Engineer: Which surface of the bacterial LexA repressor does this nanobody cover?

The target sequence is MEPLTERQQQVLDFITTYLDTHGCPPTQREISEHINAKGTVTAIRHLNALESKGYIQRREGSSRSIVVAGRGTGSVSVPIVGKVRAGQPTLAVEEIEGYCSLDKSWVPDKGCFFLRVVGESMIEDHILDGDLALIRPQVTADDGDIVVAMIEDEATLKRFYRDENLGCVILKPSNPAYPELVVAPEDVTIIGKLLKTVRNYS

The starting nanobody is EVQLVESGGGLVQPGGSLRLSCVGSGRNINDFAMGWYRQAPGQEPEFLARISSRFRTYYADSVKGRFTISRDLAKSTVYLQMDYLKPEDTAVYYCNAIRYESDSFAWGQGTQVTVSS

Here is the predicted structure of the unmutated complex.
């Protein structure tokens, strides 16, 4: 991006601070007052420069329409998946139960999806039946990660451990009533890592 | 729900053989992966073997080559053939059924195996 003049930087800083403190962007009049300009012509000139250099976006016809690049109301639609199927290269549309709109800052990658939690094997990690689990797709895991893993065409949510001495994977529940799953590494496929859960009470 | 009943335990001499049976009942029992665990007094349960609904098997290293798991879907029964038994194989042996996707599981009541000279 092209560098800003000192005055343009001052305007951008004001817009950023105003957003942080008021939850909405400033008007052109408020910008003019900040820079001690008579009327709005100078503020408009600076906004035009900021927009042409790619630092902001605006919508005409709205007095509070300024969006700072890399900030703003951007959201992503995250699919909610009922079942994950082994042997499928891509997620089929019929398996999607719906979508959640989340702020982009909550979702690290565009490939993330929600899986609805089934059962009670993870209750001591405070993951309950019916929760939505946000999953980042990945094929590897570190010890202690909570993962979605495929065994025998069935998906399961468990803590992942690799025992290098025995050459096996241990999928550990967070519930003492459930057994640990000891599996050969070639018999398990890591689908993704749990990042967050969402629980609805309504 | 799913219920499991083990049988075939007993007293055997070292080097001997036993065949354990586990009869399962309940909705969709043949879709469950079936397995065997054992627990000696004062010890944690030990995984021994598992067989899927597609007859894919997996064995713990401690019993590989000596124990064989099999199943008969028509009888809803899983078997554990135990050969070359040693005194350290003495334990209560439990059958287990698990369906990973639904987080469903069941244990049998256990059957005692004692290997003693």
């Amino acid at each position: 991006m092209e560098p800003l003049t000192e005055r343009q930087q001052q305007v951008l800083d004001f817009i950023t601070t105003y957003l942080d403190t008021h939850g909405c962007p400033p008007t052109q009049r408020e910008i003019s007052e900040h820079i001690n300009a008579k009327g709005t012509v100078t503020a408009i000139r600076h906004l035009n420069a900021l927009e042409s250099k790619g630092y902001i976006q605006r919508r005409e016809g709205s007095s509070r329409s300024i969006v700072v690049a890399g900030r703003g109301t951007g959201s992503v639609s995250v699919p909610i998946v009922g079942k994950v199927r082994a042997g499928q290269p891509t997620l089929a549309v019929e398996e999607i139960e719906g979508y959640c709109s989340l702020d982009k800052s909550w979702v690290p990658d565009k490939g993330c999806f929600f899986l609805r939690v089934v059962g009670e094997s993870m209750i001591e990690d405070h993951i309950l039946d019916g929760d939505l689990a946000l999953i980042r797709p990945q094929v590897t895991a570190d010890d202690g990660d909570i993962v979605v893993a495929m065994i025998e065409d069935e998906a399961t949510l468990k803590r992942f451990y690799r025992d290098e001495n025995l050459g096996c994977v241990i999928l550990k529940p967070s519930n003492p009533a459930y057994p640990e799953l000891v599996v050969a590494p070639e018999d398990v496929t890591i689908i993704g890592k749990l990042l967050k859960t969402v629980r609805n009470y309504s | 729900e799913v219920q499991l009943v083990e049988s075939g335990g007993g007293l055997v001499q070292p080097g001997g053989s036993l065949r354990l049976s586990c009869v399962g009942s309940g909705r969709n029992i043949n879709d469950f992966a079936m397995g065997w665990y054992r627990q000696a007094p004062g010890q944690e349960p030990e995984f021994l073997a598992r067989i899927s609904s597609r007859f894919r098997t997996y064995y713990a290293d401690s019993v590989k080559g000596r124990f064989t798991i099999s199943r008969d879907l028509a009888k809803s029964t899983v078997y554990l053939q135990m050969d070359y038994l040693k005194p350290e194989d003495t334990a209560v042996y439990y059958c287990n059924a698990i369906r990973y996707e639904s987080d469903s599981f069941a244990w049998g009541q256990g059957t005692q195996v004692t290997v003693s000279s």

Analyst: It covers strands and loops, including an acidic stretch from Glu152 to Glu154, a largely nonpolar run from Ala177 to Ala184, and a polar site around Ser121 and Lys158. All structures and binding effects here are computed, not measured. Numbering is sequential along each chain, with no antibody scheme, so any residue above 117 is the target's. Each variant is compared with its parent, the best design up to that point.

Engineer: What happens with S52H and Y58L in CDR2, plus I98F in CDR3?

Analyst: The variant is predicted to bind much worse. In the parent, Ser52 hydrogen-bonds to target Glu152, Tyr58 lies against Val182, Val183 and Ala184, and Ile98 grazes Leu181. The variant has no reliable placement, so its contacts cannot tell us which substitution matters.

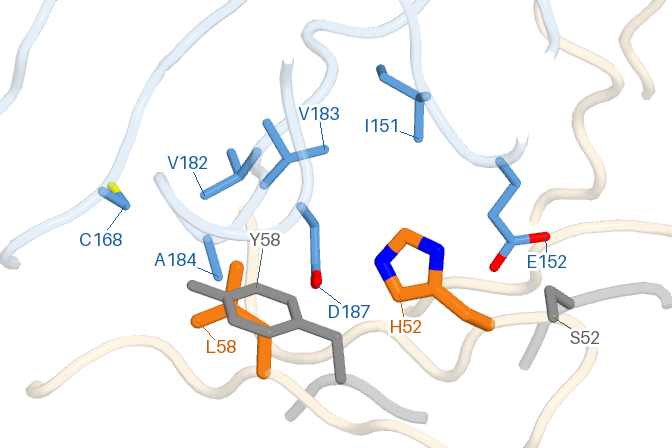
Y58L and S52H near target Glu152 and Val182 to Ala184, with old side chains gray, new ones orange and target residues blue. The close-ups each come from a single predicted structure, whose polar contacts are dashed; the text follows the consensus of the predictions, so the two can differ.

Engineer: And D31L in CDR1 with Y58D?

Analyst: Predicted binding is again far worse, and the pose is uncertain. Asp31 has no lasting target contact, whereas Tyr58 covers a nonpolar patch. Putting a charge on that patch is the likelier problem, though neither substitution is tested alone.

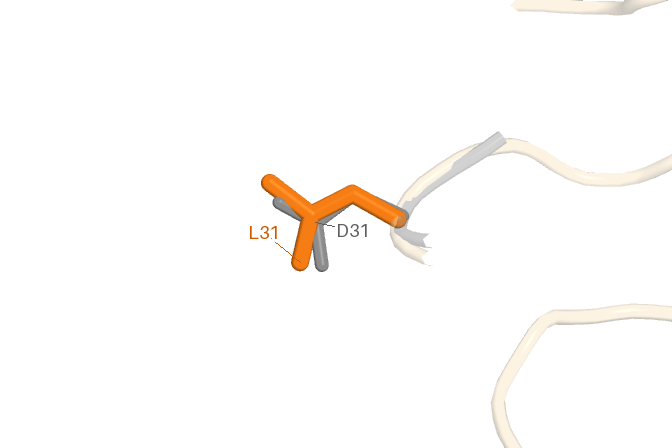
D31L, with the variant laid onto the parent's pose and no target residue close enough to draw.

Engineer: What about S102T and F105N in CDR3?

Analyst: This pair is predicted to bind much better and gives us a new parent. Thr102 only brushes target Val118, as serine does. Phe105 rests on Ala177 and Tyr178, while Asn105 keeps the Tyr178 contact and hydrogen-bonds to the Ala177 backbone. Elsewhere, binder Arg54 gains a salt bridge with Glu152, and Tyr58 shifts from Val182 toward Asp187. Pairing a polar side chain with exposed backbone plausibly helps, but the credit belongs to the pair.

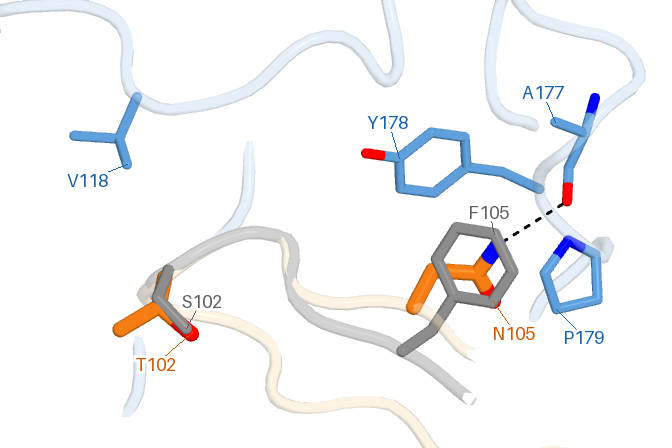
F105N and S102T beside target Val118, Ala177 and Tyr178.

Engineer: How does Y58I do on that background?

Analyst: It is predicted to bind better, so it is carried forward. Tyr58 touches target Val183, Ala184 and Asp187, with a hydrogen bond to the last. Ile58 gives up Asp187 and covers Val182 through Ala184, while binder Asn96 loses contact with Pro179. Since this substitution stands alone, I infer that a compact, branched side chain fitting the patch is worth more than that hydrogen bond.

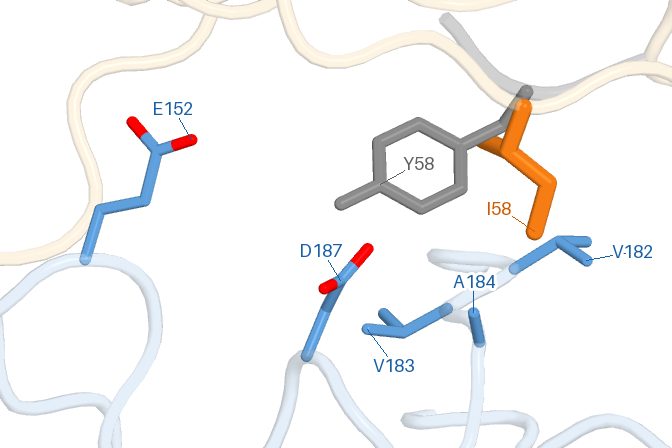
Y58I beside target Val182, Val183, Ala184 and Asp187.

Engineer: What do I58L, D103Y and N105H do together?

Analyst: They are predicted to make binding far worse, leaving no dependable pose. Besides changing Ile58's shape and replacing Asn105, they remove Asp103, which hydrogen-bonds to target Ser121 and the backbones of Glu120, Ser121 and Tyr178, and forms a salt bridge with Lys158. A bulky, neutral tyrosine is unlikely to reproduce that network, though the other substitutions may contribute.

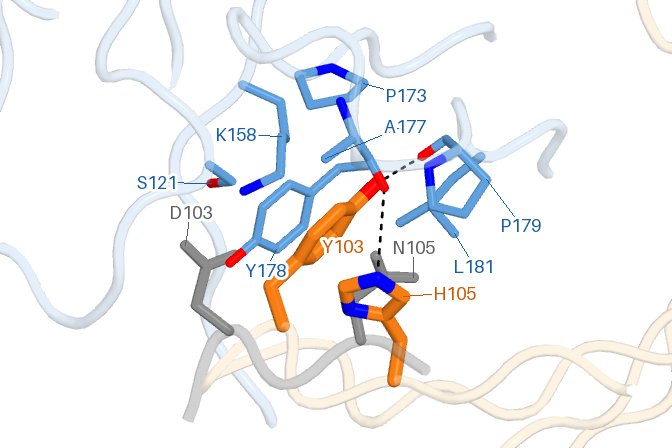
D103Y and N105H near target Ser121, Lys158, Ala177 and Tyr178.

Engineer: Take A33S in CDR1, S53K in CDR2 and I98Y in CDR3.

Analyst: That variant is predicted to bind better and becomes the parent. Position 33 makes no steady contact either way. Ser53 scarcely reaches target Glu152, but Lys53 lies against it and forms a salt bridge with Glu154. Ile98 touches Pro179 here, whereas Tyr98 contacts Tyr178 and Leu181 and hydrogen-bonds to Lys158. Nearby, Arg54 trades its Glu152 salt bridge for a backbone hydrogen bond. A positive charge at the acidic stretch and a ring with a polar tip both make chemical sense, but their shares are unresolved.

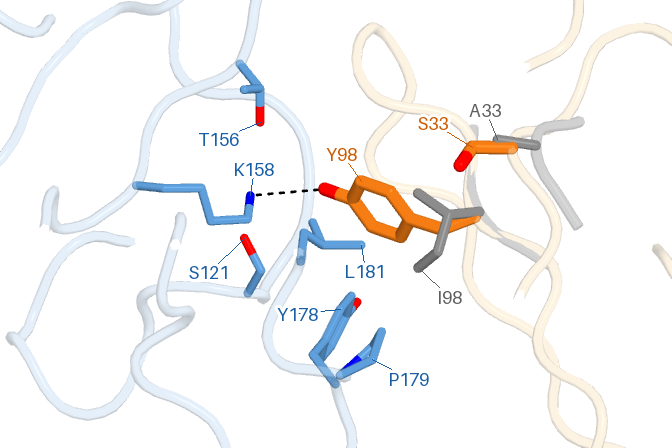
I98Y and A33S, with target Lys158, Tyr178, Pro179 and Leu181.

Engineer: How about S52M, Y98F and D103Y?

Analyst: The prediction is for much worse binding, and the complex cannot be placed with confidence. Each substitution removes a polar group that engages the target: the Ser52 hydroxyl at Glu152, the Tyr98 hydroxyl at Lys158, and the Asp103 carboxylate at Ser121 and Lys158. Any of those losses could matter.

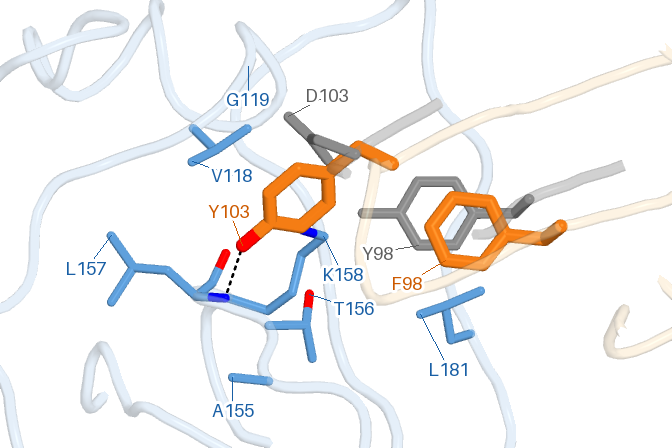
D103Y and Y98F near target Gly119, Thr156, Lys158 and Leu181.

Engineer: Suppose Y98I, T102S and N105F restore the starting residues there.

Analyst: Then the nanobody is predicted to bind worse. Ile98 sits on target Pro179 and Leu181 without bonding to Lys158. Phe105 touches Ala177 and Tyr178 but loses the backbone hydrogen bond, and Ser102 still just skims Val118. This suggests that the polar contacts at 98 and 105 add something beyond packing, without separating their effects.

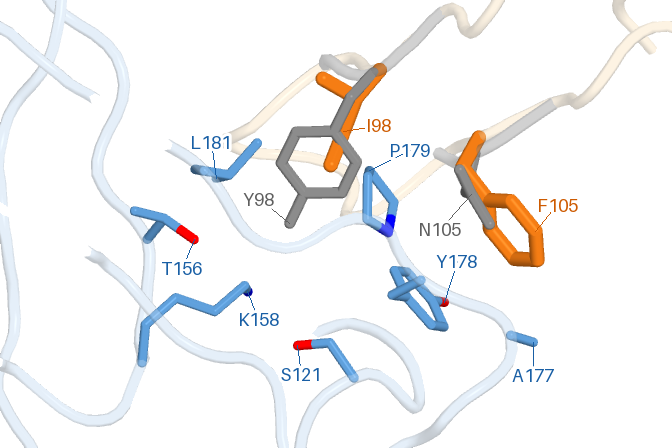
Y98I and N105F near target Lys158, Ala177, Tyr178 and Leu181.

Engineer: What comes of K53R, R56L and D103Q?

Analyst: Much worse binding is predicted. Arg53 forms salt bridges with target Glu152 and Glu154, where lysine bridges only to Glu154. However, Leu56 loses arginine's salt bridge with Asp187. Gln103 hydrogen-bonds to Ser121, Thr156 and Lys158, but lacks aspartate's charge and its bonds to the Glu120 and Ser121 backbones. Those losses seem to outweigh anything Arg53 offers.

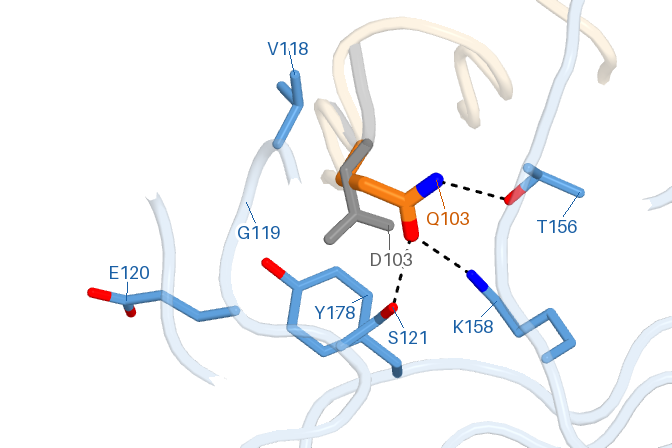
D103Q among target Glu120, Ser121, Thr156 and Lys158.

Engineer: And S52Y with Y98I?

Analyst: This variant is predicted to bind far worse. Tyr52 contacts target Ile151 and Glu152 and bonds to the Val182 backbone, but loses serine's hydrogen bond to Glu152. Ile98 again gives up Lys158 and Tyr178. The previous variant with Y98I suffers less, which casts suspicion on the bulk at 52, although the two also differ at 102 and 105.

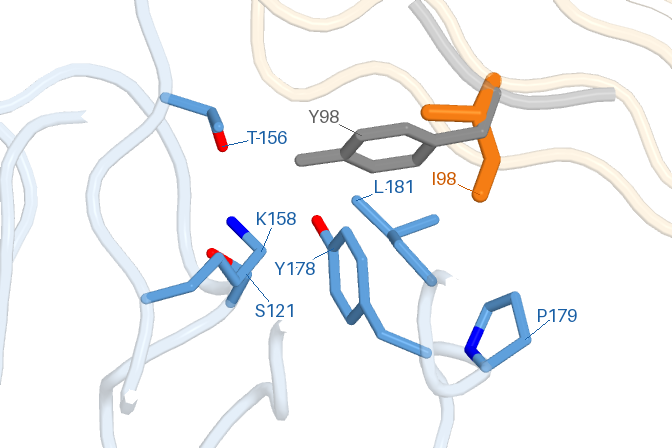
Y98I near target Lys158, Tyr178, Pro179 and Leu181.

Engineer: What does E101S in CDR3 do by itself?

Analyst: Predicted binding is essentially unchanged, and the parent stays. Glu101 lies near the like charge of target Glu154. Serine removes that pairing and adds a hydrogen bond, yet brings no clear gain. Both residues touch Glu154 and bond to it through their backbone, which may matter more than the side chain.

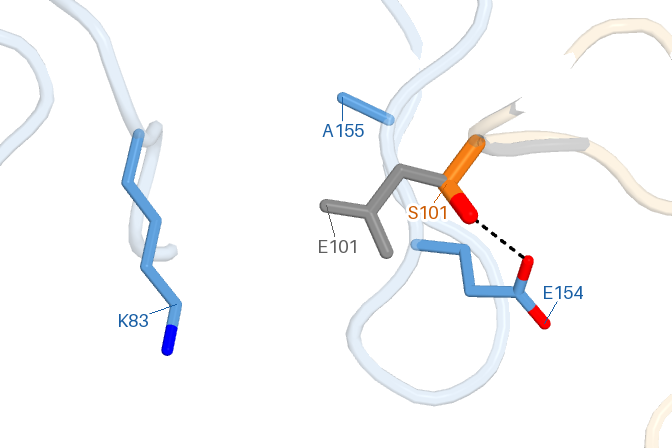
E101S beside target Glu154 and Ala155.

Engineer: How do R54N and D103V fare?

Analyst: Together they are predicted to bind much worse. Asn54 hardly reaches target Glu152 and loses arginine's salt bridge with Asp153. Val103 contacts Val118, Gly119 and Tyr178, but its side chain can neither hydrogen-bond to Ser121 nor pair with Lys158. Nonpolar contact appears to be a poor exchange for these charged interactions.

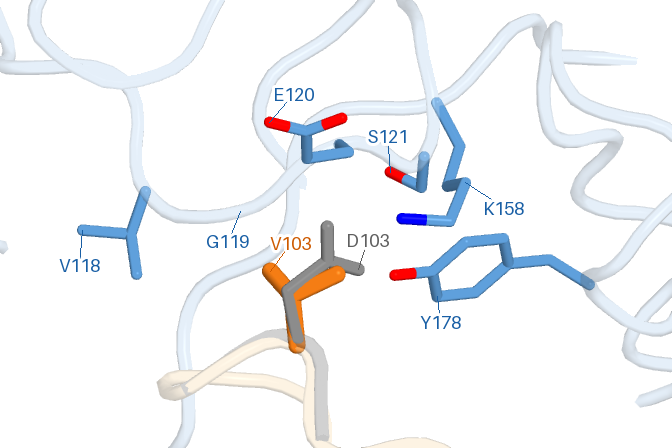
D103V among target Val118, Gly119, Ser121, Lys158 and Tyr178.

Engineer: What about R54M and R56K, with N96Y in CDR3?

Analyst: The variant is predicted to bind worse. Met54 stays against target Glu152 but loses the backbone hydrogen bond there and the salt bridge with Asp153. Lys56 keeps the Asp187 salt bridge, and Tyr96 touches Pro179 as asparagine does. The lost charge is the most visible suspect.

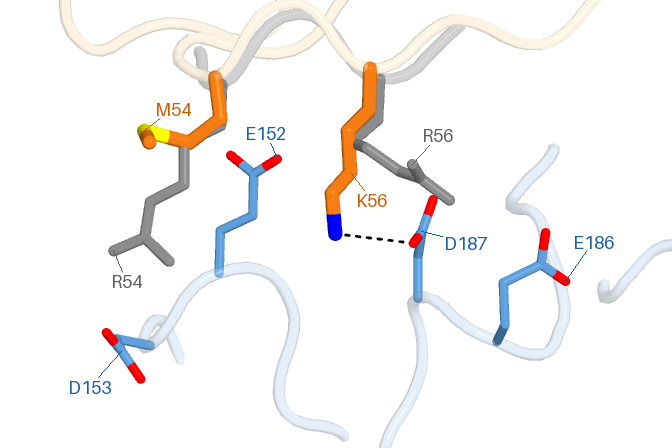
R56K and R54M near target Glu152, Asp153 and Asp187.

Engineer: And R56K with N96Y, keeping Arg54?

Analyst: That is also predicted to bind worse, so the previous decline does not require R54M. Lys56 and Tyr96 retain the parent's partners, target Asp187 and Pro179. Arg54 loses its backbone bond to Glu152, but binder Arg50 and Asp103 gain bonds elsewhere. The contacts do not clearly explain this result.

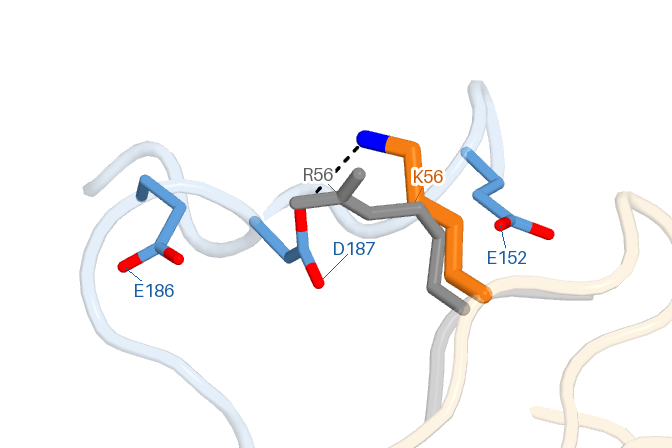
R56K near target Glu186 and Asp187.

Engineer: What happens with R50V in CDR2, plus N96D and Y100Q in CDR3?

Analyst: They are predicted to leave binding far worse. Val50 loses arginine's contact with target Leu181 and only grazes Val182, while Asp96 stays on Pro179. Tyr100 spans Ile151, Glu154, Thr156 and Leu181. Gln100 bonds to the Ile151 backbone but loses the packing on Ile151 and Leu181 and the backbone bond to Glu154. Framework Tyr37 also loses Pro179 and Glu180. Uncovering this nonpolar surface probably contributes.

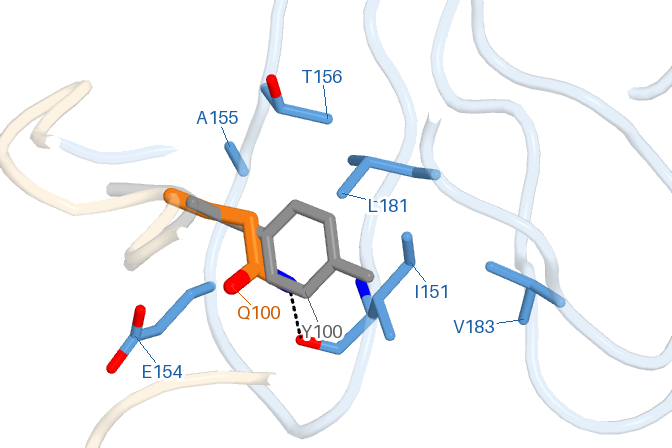
Y100Q among target Ile151, Glu154, Thr156 and Leu181.

Engineer: Which design is best overall?

Analyst: The one carrying A33S, S53K, Y58I, I98Y, S102T and F105N. It is predicted to bind far better than the start, with a confidently modelled interface.

Its sequence is EVQLVESGGGLVQPGGSLRLSCVGSGRNINDFSMGWYRQAPGQEPEFLARISKRFRTIYADSVKGRFTISRDLAKSTVYLQMDYLKPEDTAVYYCNAYRYETDSNAWGQGTQVTVSS

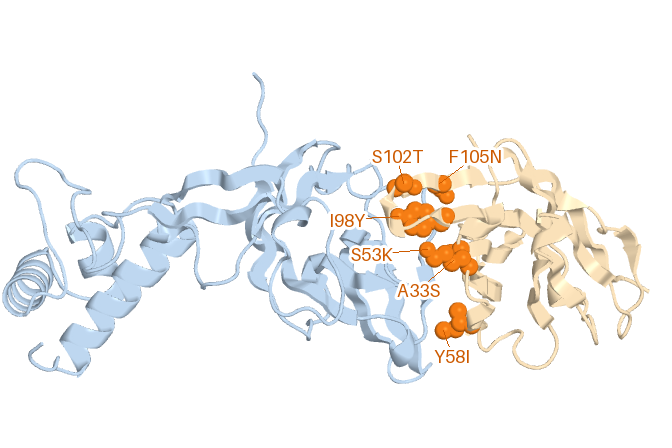
The whole final complex, with the target pale blue, the binder pale orange and side chains that differ from the start as orange spheres.

Engineer: So what does this target want from a binder?

Analyst: The predictions favor positive residues facing its acidic ones: binder Lys53, Arg54 and Arg99 along Glu152 to Glu154, and Arg56 at Asp187. They favor nonpolar cover from Ile58 on Val182 to Ala184 and Tyr100 on Ile151 and Leu181, with framework Tyr37, Phe47 and Trp107 around Pro179 and Val182. The favored polar contacts are Asp103 at Ser121 and Lys158, Tyr98 at Lys158, Asn105 at the Ala177 backbone, and a small Ser52 at Glu152. Position 101 tolerates serine.

They discourage replacing Asp103, enlarging Ser52, putting leucine or aspartate at 58, and combining Lys56 with Tyr96. Most of this rests on grouped substitutions, and Ile58 is the only predicted gain shown in isolation.